# Reading side-chain swaps in a nanobody against an HNH nuclease domain protein

The nanobody covers a patch of short strands and loops at the N-terminus of its target, an HNH nuclease domain-containing protein from Gammaproteobacteria. All structures and binding effects here are computed, not measured, and may be mistaken.

Target: MKIWKETKYEYYVVSNEGDVFNTKTETLLKLTPSKSNGYYKVTLSVKGGDSRTVEVHRLIAETFIERDESLKLVVDHIDGNPLNNHVDNLQWITQKENMAKAKNKRSWNRFTEEEKVQIIDAWNTGKYSYIGITSYFNQLWNRNTTRHSYTRIIKQA

Starting nanobody: DVQLVESGGGLVNPGGSLRLSCAASGRTSSIYTMGWFRQAPGKEREFVVAIRGNEIFVDAVSLEGRFTISRDNAKNTVYLQINSLRPEDTAVYYCASSTRRDSWLPRKEGDFDYWGQGTLVTVSS

Predicted starting complex, target first:
Amino acid sequence: MKIWKETKYEYYVVSNEGDVFNTKTETLLKLTPSKSNGYYKVTLSVKGGDSRTVEVHRLIAETFIERDESLKLVVDHIDGNPLNNHVDNLQWITQKENMAKAKNKRSWNRFTEEEKVQIIDAWNTGKYSYIGITSYFNQLWNRNTTRHSYTRIIKQA
Amino acid sequence: DVQLVESGGGLVNPGGSLRLSCAASGRTSSIYTMGWFRQAPGKEREFVVAIRGNEIFVDAVSLEGRFTISRDNAKNTVYLQINSLRPEDTAVYYCASSTRRDSWLPRKEGDFDYWGQGTLVTVSS
Repeated sequence: MKIWKETKYEYYVVSNEGDVFNTKTETLLKLTPSKSNGYYKVTLSVKGGDSRTVEVHRLIAETFIERDESLKLVVDHIDGNPLNNHVDNLQWITQKENMAKAKNKRSWNRFTEEEKVQIIDAWNTGKYSYIGITSYFNQLWNRNTTRHSYTRIIKQA
Repeated sequence: DVQLVESGGGLVNPGGSLRLSCAASGRTSSIYTMGWFRQAPGKEREFVVAIRGNEIFVDAVSLEGRFTISRDNAKNTVYLQINSLRPEDTAVYYCASSTRRDSWLPRKEGDFDYWGQGTLVTVSS
């Protein structure tokens, strides 16, 4: 069931499916991911003629999901997809919980000791550039890791 | 023409619950939207909730999740479930319907063509 609720912003309603609608112009706002962080953002006209750019997932969560406002909370995408703003995919978490979740993602990007040895051994053959090593091991290990991560391993050896 | 008859109002203690009903009759196949408004003593009539197909439209006041609309198409009836009743919920509750398809978000009195006579809900203080 699709549910529309008024936000704290005059003339703006949101749906539990992640839509934003302007009731004054009677238009559905176009959602565009930010290049900087991949979140959907919208620019709202506020009282007094000003505008405000807000993150859609936060606007949805503020409207649909009760929270303890005494805590410093951020909105988390449960499935990790920043474009999935369905209310069921949003939750309020503390900054500590958010950093713990991000740390777990970074542990998946860390190289094992065996992987570090393979990177160093490949470099010591003299057959690869830094770009070459990055491409080779990203393909081999199905990773999307930056060149800097590989060069750091090599330089520290 | 469409006729709407509300029922289920009455006196209730704070924290209690009520289920209001609105039975539609007449040319019910033309109904596109049904909803609820309320009018507290000395206040303007205000939108509460509406249902249209698979869509529900709620006012910011109902953000607390205390007001739930449902529909029984076989009976041409909509229901308003009101939980955790408070003294400020005391009002006459009106059922409204619309045959109009030109309103994108039906939430204003002018979006609704037909009105019931209302049912009084009183929450003791």

Numbering runs sequentially along each chain, without an antibody scheme. Initially, the binder's CDR2 forms backbone hydrogen bonds with target Lys2 and Trp4, while CDR3 covers target Trp4, Val13 and Phe21. Every swap is in the binder, and each mutant is compared with the working design, the best so far.

## p.Phe57Ile + p.Leu105Phe + p.Arg107Pro

Q: What follows from changing both loops?

A: The calculation disfavors this mutant and finds no reliable pose. Originally, binder Phe57 and Leu105 touch target Trp4, and Arg107 forms a salt bridge with target Glu6. Proline cannot supply that charge, though any of the swaps could contribute.

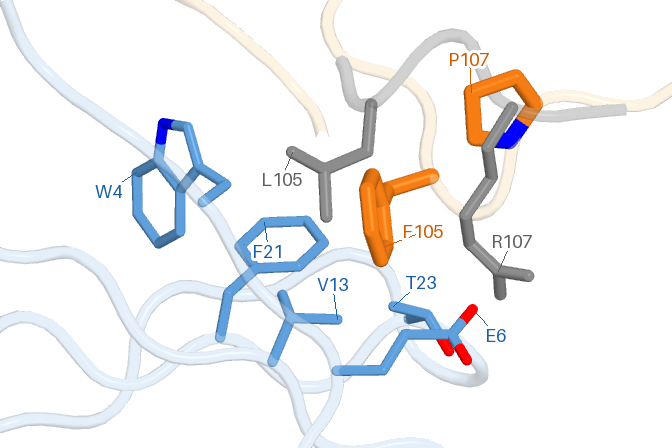
Overlay of p.Leu105Phe + p.Arg107Pro on the earlier pose near target Trp4, Glu6 and Phe21, with old side chains gray, new ones orange and target residues blue. Each close-up shows one of several predicted models, with close polar atoms joined by dashes; the text goes by what most predictions agree on, which may be fewer bonds.

## p.Gly53Ser + p.Asn54Gly + p.Ile56Phe + p.Leu105Val

Q: How does this reshaping fare?

A: It is predicted to diminish binding sharply, leaving the pose uncertain. Binder Ile56 normally rests on target Met1 and hydrogen-bonds to the backbone of Lys2 and Trp4. Phenylalanine may crowd that pairing, while valine shortens the reach of binder position 105.

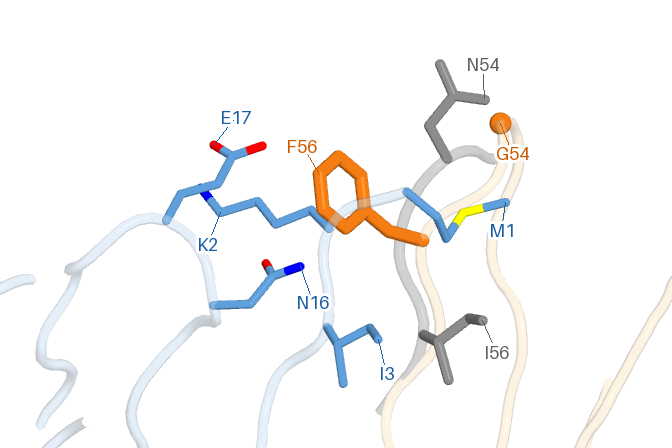
Overlay of p.Ile56Phe + p.Asn54Gly on the earlier pose near target Met1, Lys2 and Ile3.

## p.Gly53Ile + p.Glu55Arg + p.Asp59Arg

Q: What if CDR2 becomes more positive?

A: This is expected to hurt badly, and no dependable pose emerges. Replacing binder Asp59 removes a like charge near target Glu6. However, binder Glu55 lies against target Lys2 and hydrogen-bonds to Trp4, so arginine there might introduce fresh repulsion.

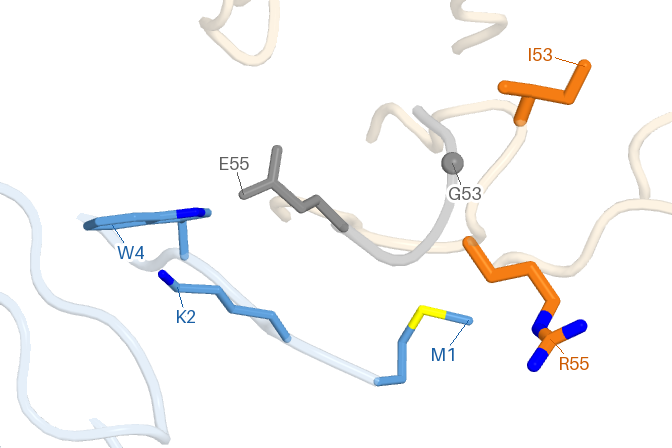
Overlay of p.Glu55Arg + p.Gly53Ile on the earlier pose near target Met1, Lys2 and Trp4.

## p.Asn54Ile + p.Ile56Val + p.Phe57Gly + p.Asp59Glu

Q: What comes of trimming CDR2's center?

A: The calculation strongly disfavors it and cannot place the binder confidently. Valine and glycine offer less surface to target Met1 and Trp4, plausibly weakening the packing around the backbone bonds.

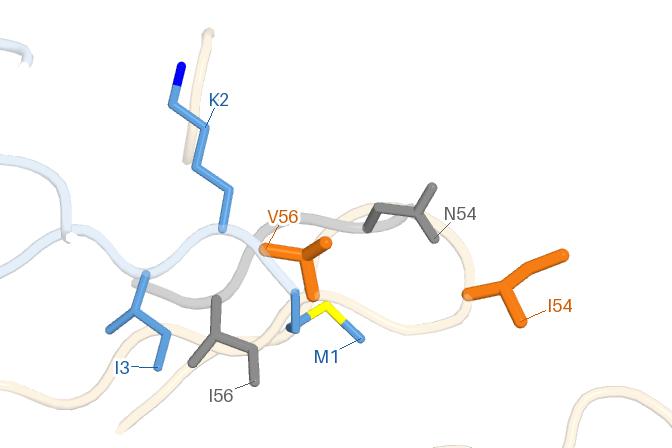
Overlay of p.Ile56Val + p.Asn54Ile on the earlier pose near target Met1, Lys2 and Ile3.

## p.Phe57Trp + p.Val58Pro + p.Asp59Tyr + p.Arg107Thr

Q: How do added rings fare in CDR2?

A: Predicted binding is greatly diminished, with no trustworthy pose. Binder Val58 makes a backbone hydrogen bond with target Trp4, which proline, lacking an amide hydrogen, could disrupt. Threonine also gives up the charge facing target Glu6.

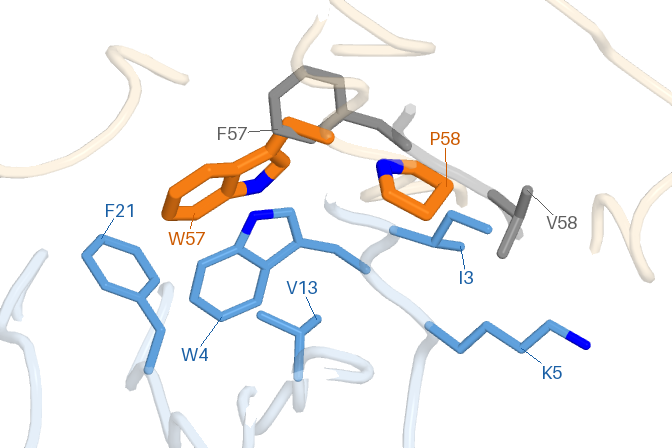
The swaps p.Val58Pro + p.Phe57Trp near target Ile3, Trp4 and Lys5.

## p.Gly53Ile + p.Ile56Val + p.Leu105Ile + p.Arg107Pro

Q: What do branched side chains and a proline bring?

A: They are expected to hurt considerably, and the pose is unresolved. Binder Gly53 only grazes target Met1, but isoleucine could strain the loop there. Losing the salt bridge to target Glu6 is another possible cause.

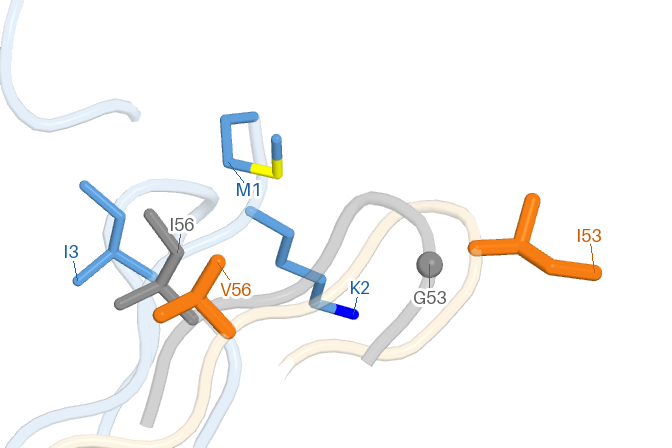
The swaps p.Ile56Val + p.Gly53Ile near target Met1, Lys2 and Ile3.

## p.Val58Gly + p.Ser103Gly + p.Leu105Trp + p.Glu109Pro

Q: What about two glycines, a tryptophan and a proline?

A: The calculation favors this mutant, which becomes the working design. Binder Gly58 keeps the backbone bond to target Trp4 but loses valine's packing on Lys5. Binder Trp104 gains target Val13 and Thr23, Phe57 reaches target Glu6, and Gly103 brushes target Glu26. Neither Trp105 nor Pro109 touches the target steadily, so the gain may come from the loops resettling.

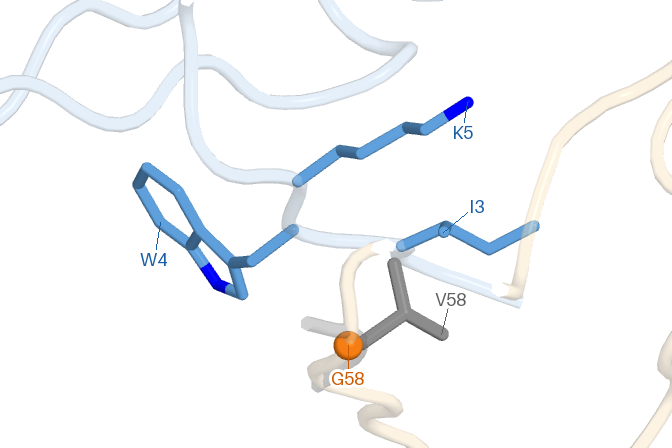
The swap p.Val58Gly near target Ile3, Trp4 and Lys5.

## p.Asn54Ser + p.Trp104Phe + p.Phe112Tyr

Q: How does a mutant with a smaller ring at 104 fare?

A: It is predicted to boost binding and is carried forward. Binder Phe104 retains target Trp4 and Phe21, gives up Val13 and Thr23, and adds a backbone hydrogen bond to Glu26. Binder Trp105 now packs on target Trp4 and Lys5 and hydrogen-bonds to Glu6, perhaps because its smaller neighbor leaves room.

Meanwhile, binder Ser54 loses the backbone bond to target Lys2, Phe57 leaves target Glu6, and Tyr112 makes no steady contact. No single swap can take the credit.

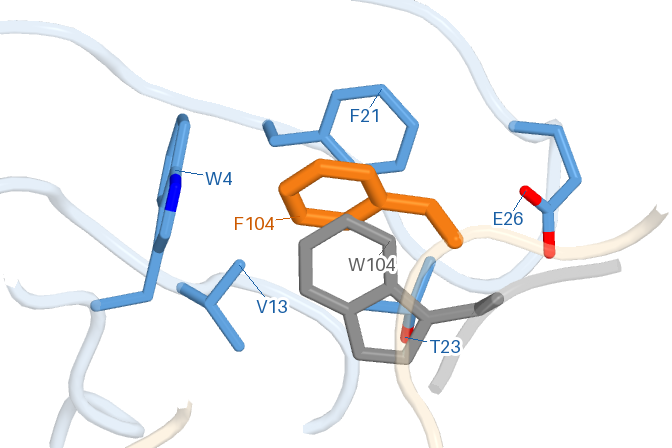
The swap p.Trp104Phe near target Trp4, Val13, Phe21, Thr23 and Glu26.

## p.Ile56Trp

Q: What does extra bulk do here?

A: On its own, it is expected to hurt severely, leaving no reliable pose. Binder Ile56 sits against target Met1 and Ile3 while pairing with the target backbone. An indole is probably too large to preserve that arrangement.

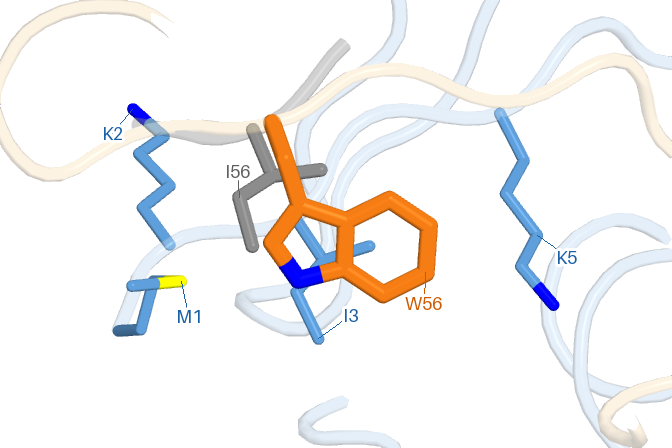
The swap p.Ile56Trp near target Met1, Lys2, Ile3 and Lys5.

## p.Tyr32Lys + p.Gly58Ala + p.Trp105Leu + p.Arg107Met

Q: What happens when leucine returns with other swaps?

A: The calculation heavily disfavors the combination. Binder Leu105 covers target Trp4, Val13 and Phe21 but lacks tryptophan's hydrogen bond to Glu6. Binder Met107 trades the salt bridge for packing, and Phe104 loses target Trp4, Phe21 and Glu26. Binder Ala58's added contact with target Lys5 apparently cannot compensate, and Lys32 makes no steady contact.

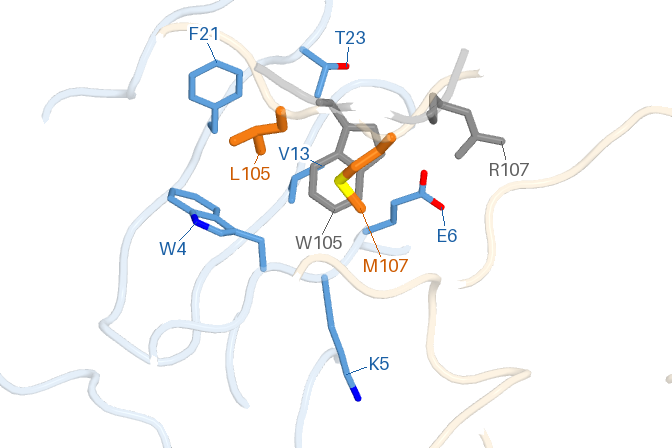
The swaps p.Trp105Leu + p.Arg107Met near target Trp4, Glu6, Val13 and Phe21.

## p.Ile56Phe + p.Phe104Ala + p.Arg107Asn

Q: What if CDR2 gains a ring and CDR3 loses one?

A: A steep drop in binding is predicted, without a convincing pose. Alanine removes the ring covering target Trp4 and Phe21, asparagine cannot form the salt bridge, and binder position 56 may again be crowded.

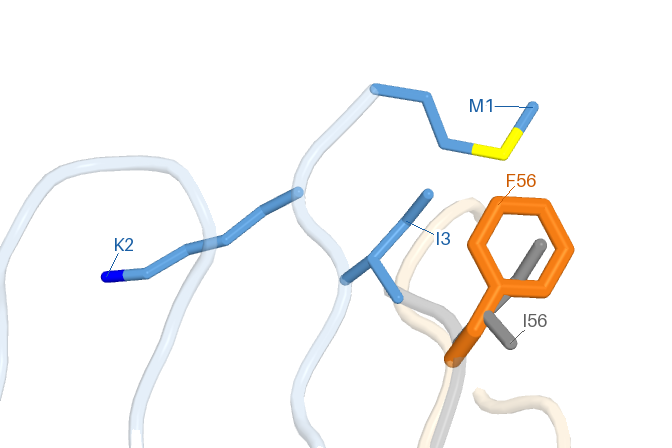
Overlay of p.Ile56Phe on the earlier pose near target Met1, Lys2 and Ile3.

## p.Ser54Gly + p.Ile56Phe + p.Asp59Glu

Q: How do these CDR2 swaps fare alone?

A: They are strongly disfavored by the calculation, which settles on no pose. Binder Ser54 and Asp59 have little or no target contact beforehand, making phenylalanine at 56 the likeliest cause.

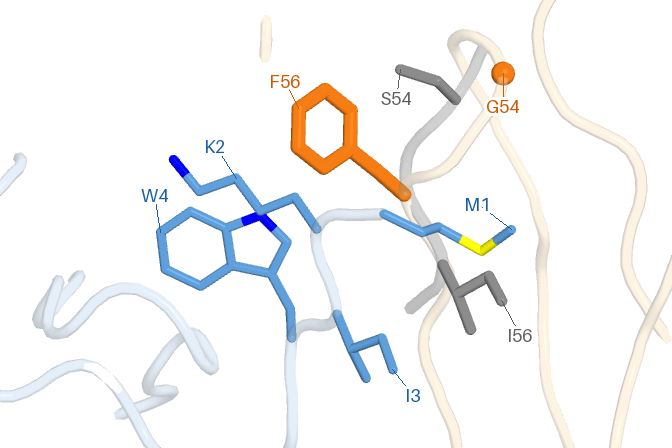
Overlay of p.Ile56Phe + p.Ser54Gly on the earlier pose near target Met1, Lys2, Ile3 and Trp4.

## p.Ser54Asp + p.Phe104His + p.Arg107Gly

Q: What follows when the ring at 104 turns polar?

A: This mutant is expected to hurt binding greatly. Binder His104 merely grazes target Glu26, Gly107 loses the salt bridge, and Trp105 loses its Lys5 packing and Glu6 hydrogen bond. Binder Asp54 stays peripheral. A new salt bridge from binder Arg100 to target Glu26 seems insufficient compensation.

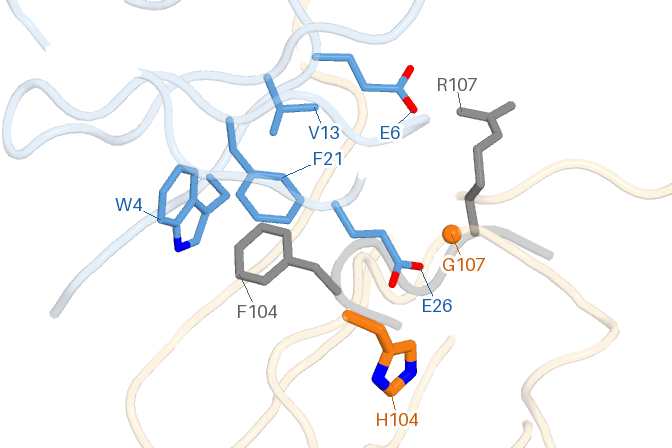
The swaps p.Phe104His + p.Arg107Gly near target Trp4, Glu6, Phe21 and Glu26.

## p.Ser54Thr + p.Phe57Leu + p.Gly58Leu + p.Arg107Lys

Q: How do two leucines and two conservative swaps fare?

A: They are predicted to diminish binding markedly. Yet binder Leu57 still touches target Trp4, Lys107 keeps the salt bridge, and Thr54 stays peripheral. Binder Leu58 even adds packing on target Ile3 and Lys5 and a backbone bond to Glu6. Binder Phe104 loses its bond to target Glu26, but the contacts hardly explain so large a decline.

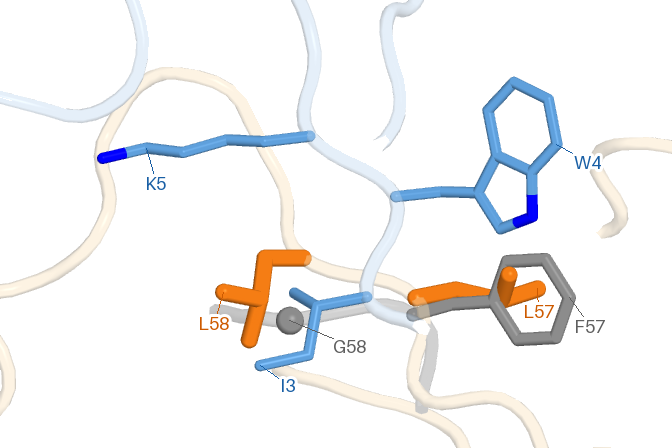
The swaps p.Gly58Leu + p.Phe57Leu near target Ile3, Trp4 and Lys5, with the old binder overlaid on the new pose.

## p.Phe104Tyr

Q: What does one hydroxyl do?

A: It is expected to hurt badly, and the pose becomes uncertain. Binder Phe104 lies against target Trp4 and Phe21, where a hydroxyl may clash or be buried without a partner.

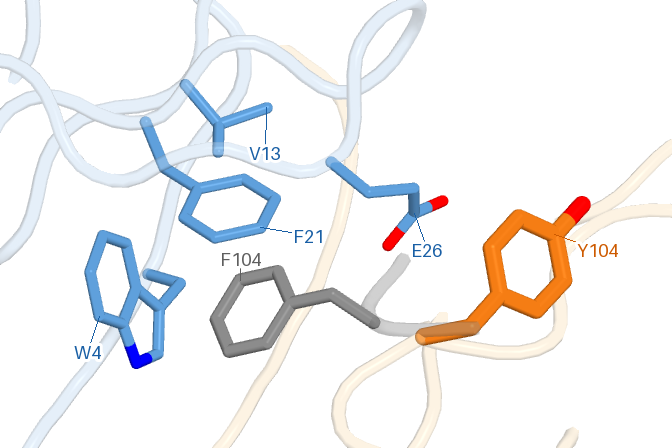
Overlay of p.Phe104Tyr on the earlier pose near target Trp4, Val13, Phe21 and Glu26.

## p.Asp102Leu

Q: What about a CDR3 residue without steady target contact?

A: The swap is favored by the calculation and joins the working design. Binder Leu102 also makes no steady contact, but Phe104 gains packing on target Val13. The effect is probably indirect, through loop shape or the removed negative charge.

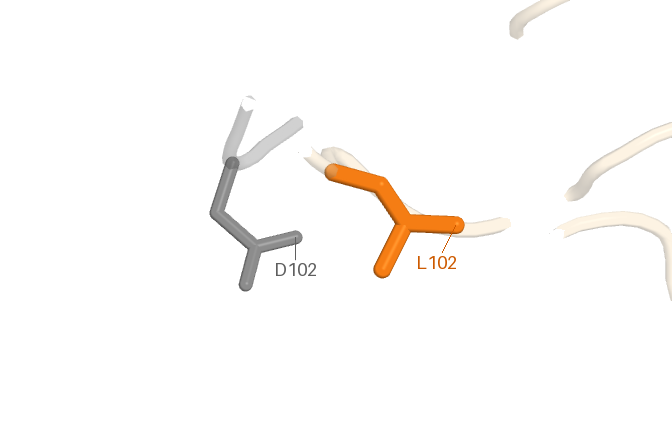
The swap p.Asp102Leu, with no target residue near enough to draw.

## What this target wants

The p.Asp102Leu mutant is the best overall, with a confidently modelled interface and far better predicted binding than the start. It carries p.Asn54Ser + p.Val58Gly + p.Asp102Leu + p.Ser103Gly + p.Trp104Phe + p.Leu105Trp + p.Glu109Pro + p.Phe112Tyr.

Final nanobody: DVQLVESGGGLVNPGGSLRLSCAASGRTSSIYTMGWFRQAPGKEREFVVAIRGSEIFGDAVSLEGRFTISRDNAKNTVYLQINSLRPEDTAVYYCASSTRRLGFWPRKPGDYDYWGQGTLVTVSS

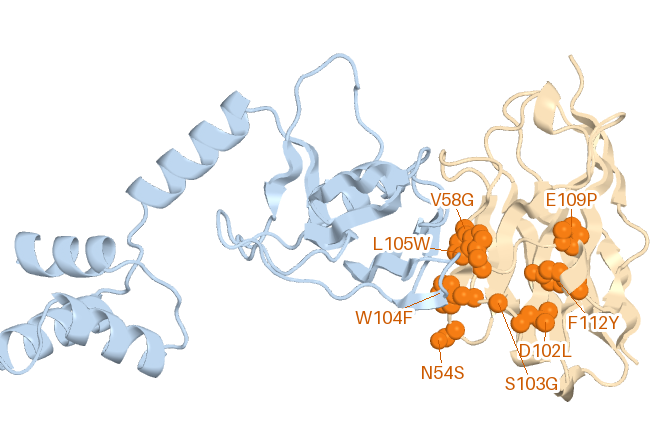
The final complex, with the target pale blue, the binder pale orange and side chains differing from the start as orange spheres.

The predictions favor surrounding target Trp4 with both loops. In CDR2, binder Ile56 and Gly58 pair with the target backbone, Ile56 adds aliphatic packing on target Met1 and Ile3, and Glu55 and Phe57 flank target Trp4.

In CDR3, they favor a plain phenyl ring at 104 over target Trp4, Val13 and Phe21, beside Trp105, which both packs and hydrogen-bonds to target Glu6. Binder Arg107 supplies that glutamate's positive partner, and leucine is preferred to aspartate at 102.

The clearest swaps to avoid are tryptophan at 56 and tyrosine at 104, each disfavored alone. Every mutant replacing Arg107 or enlarging Gly58 also fares worse, though always alongside other swaps.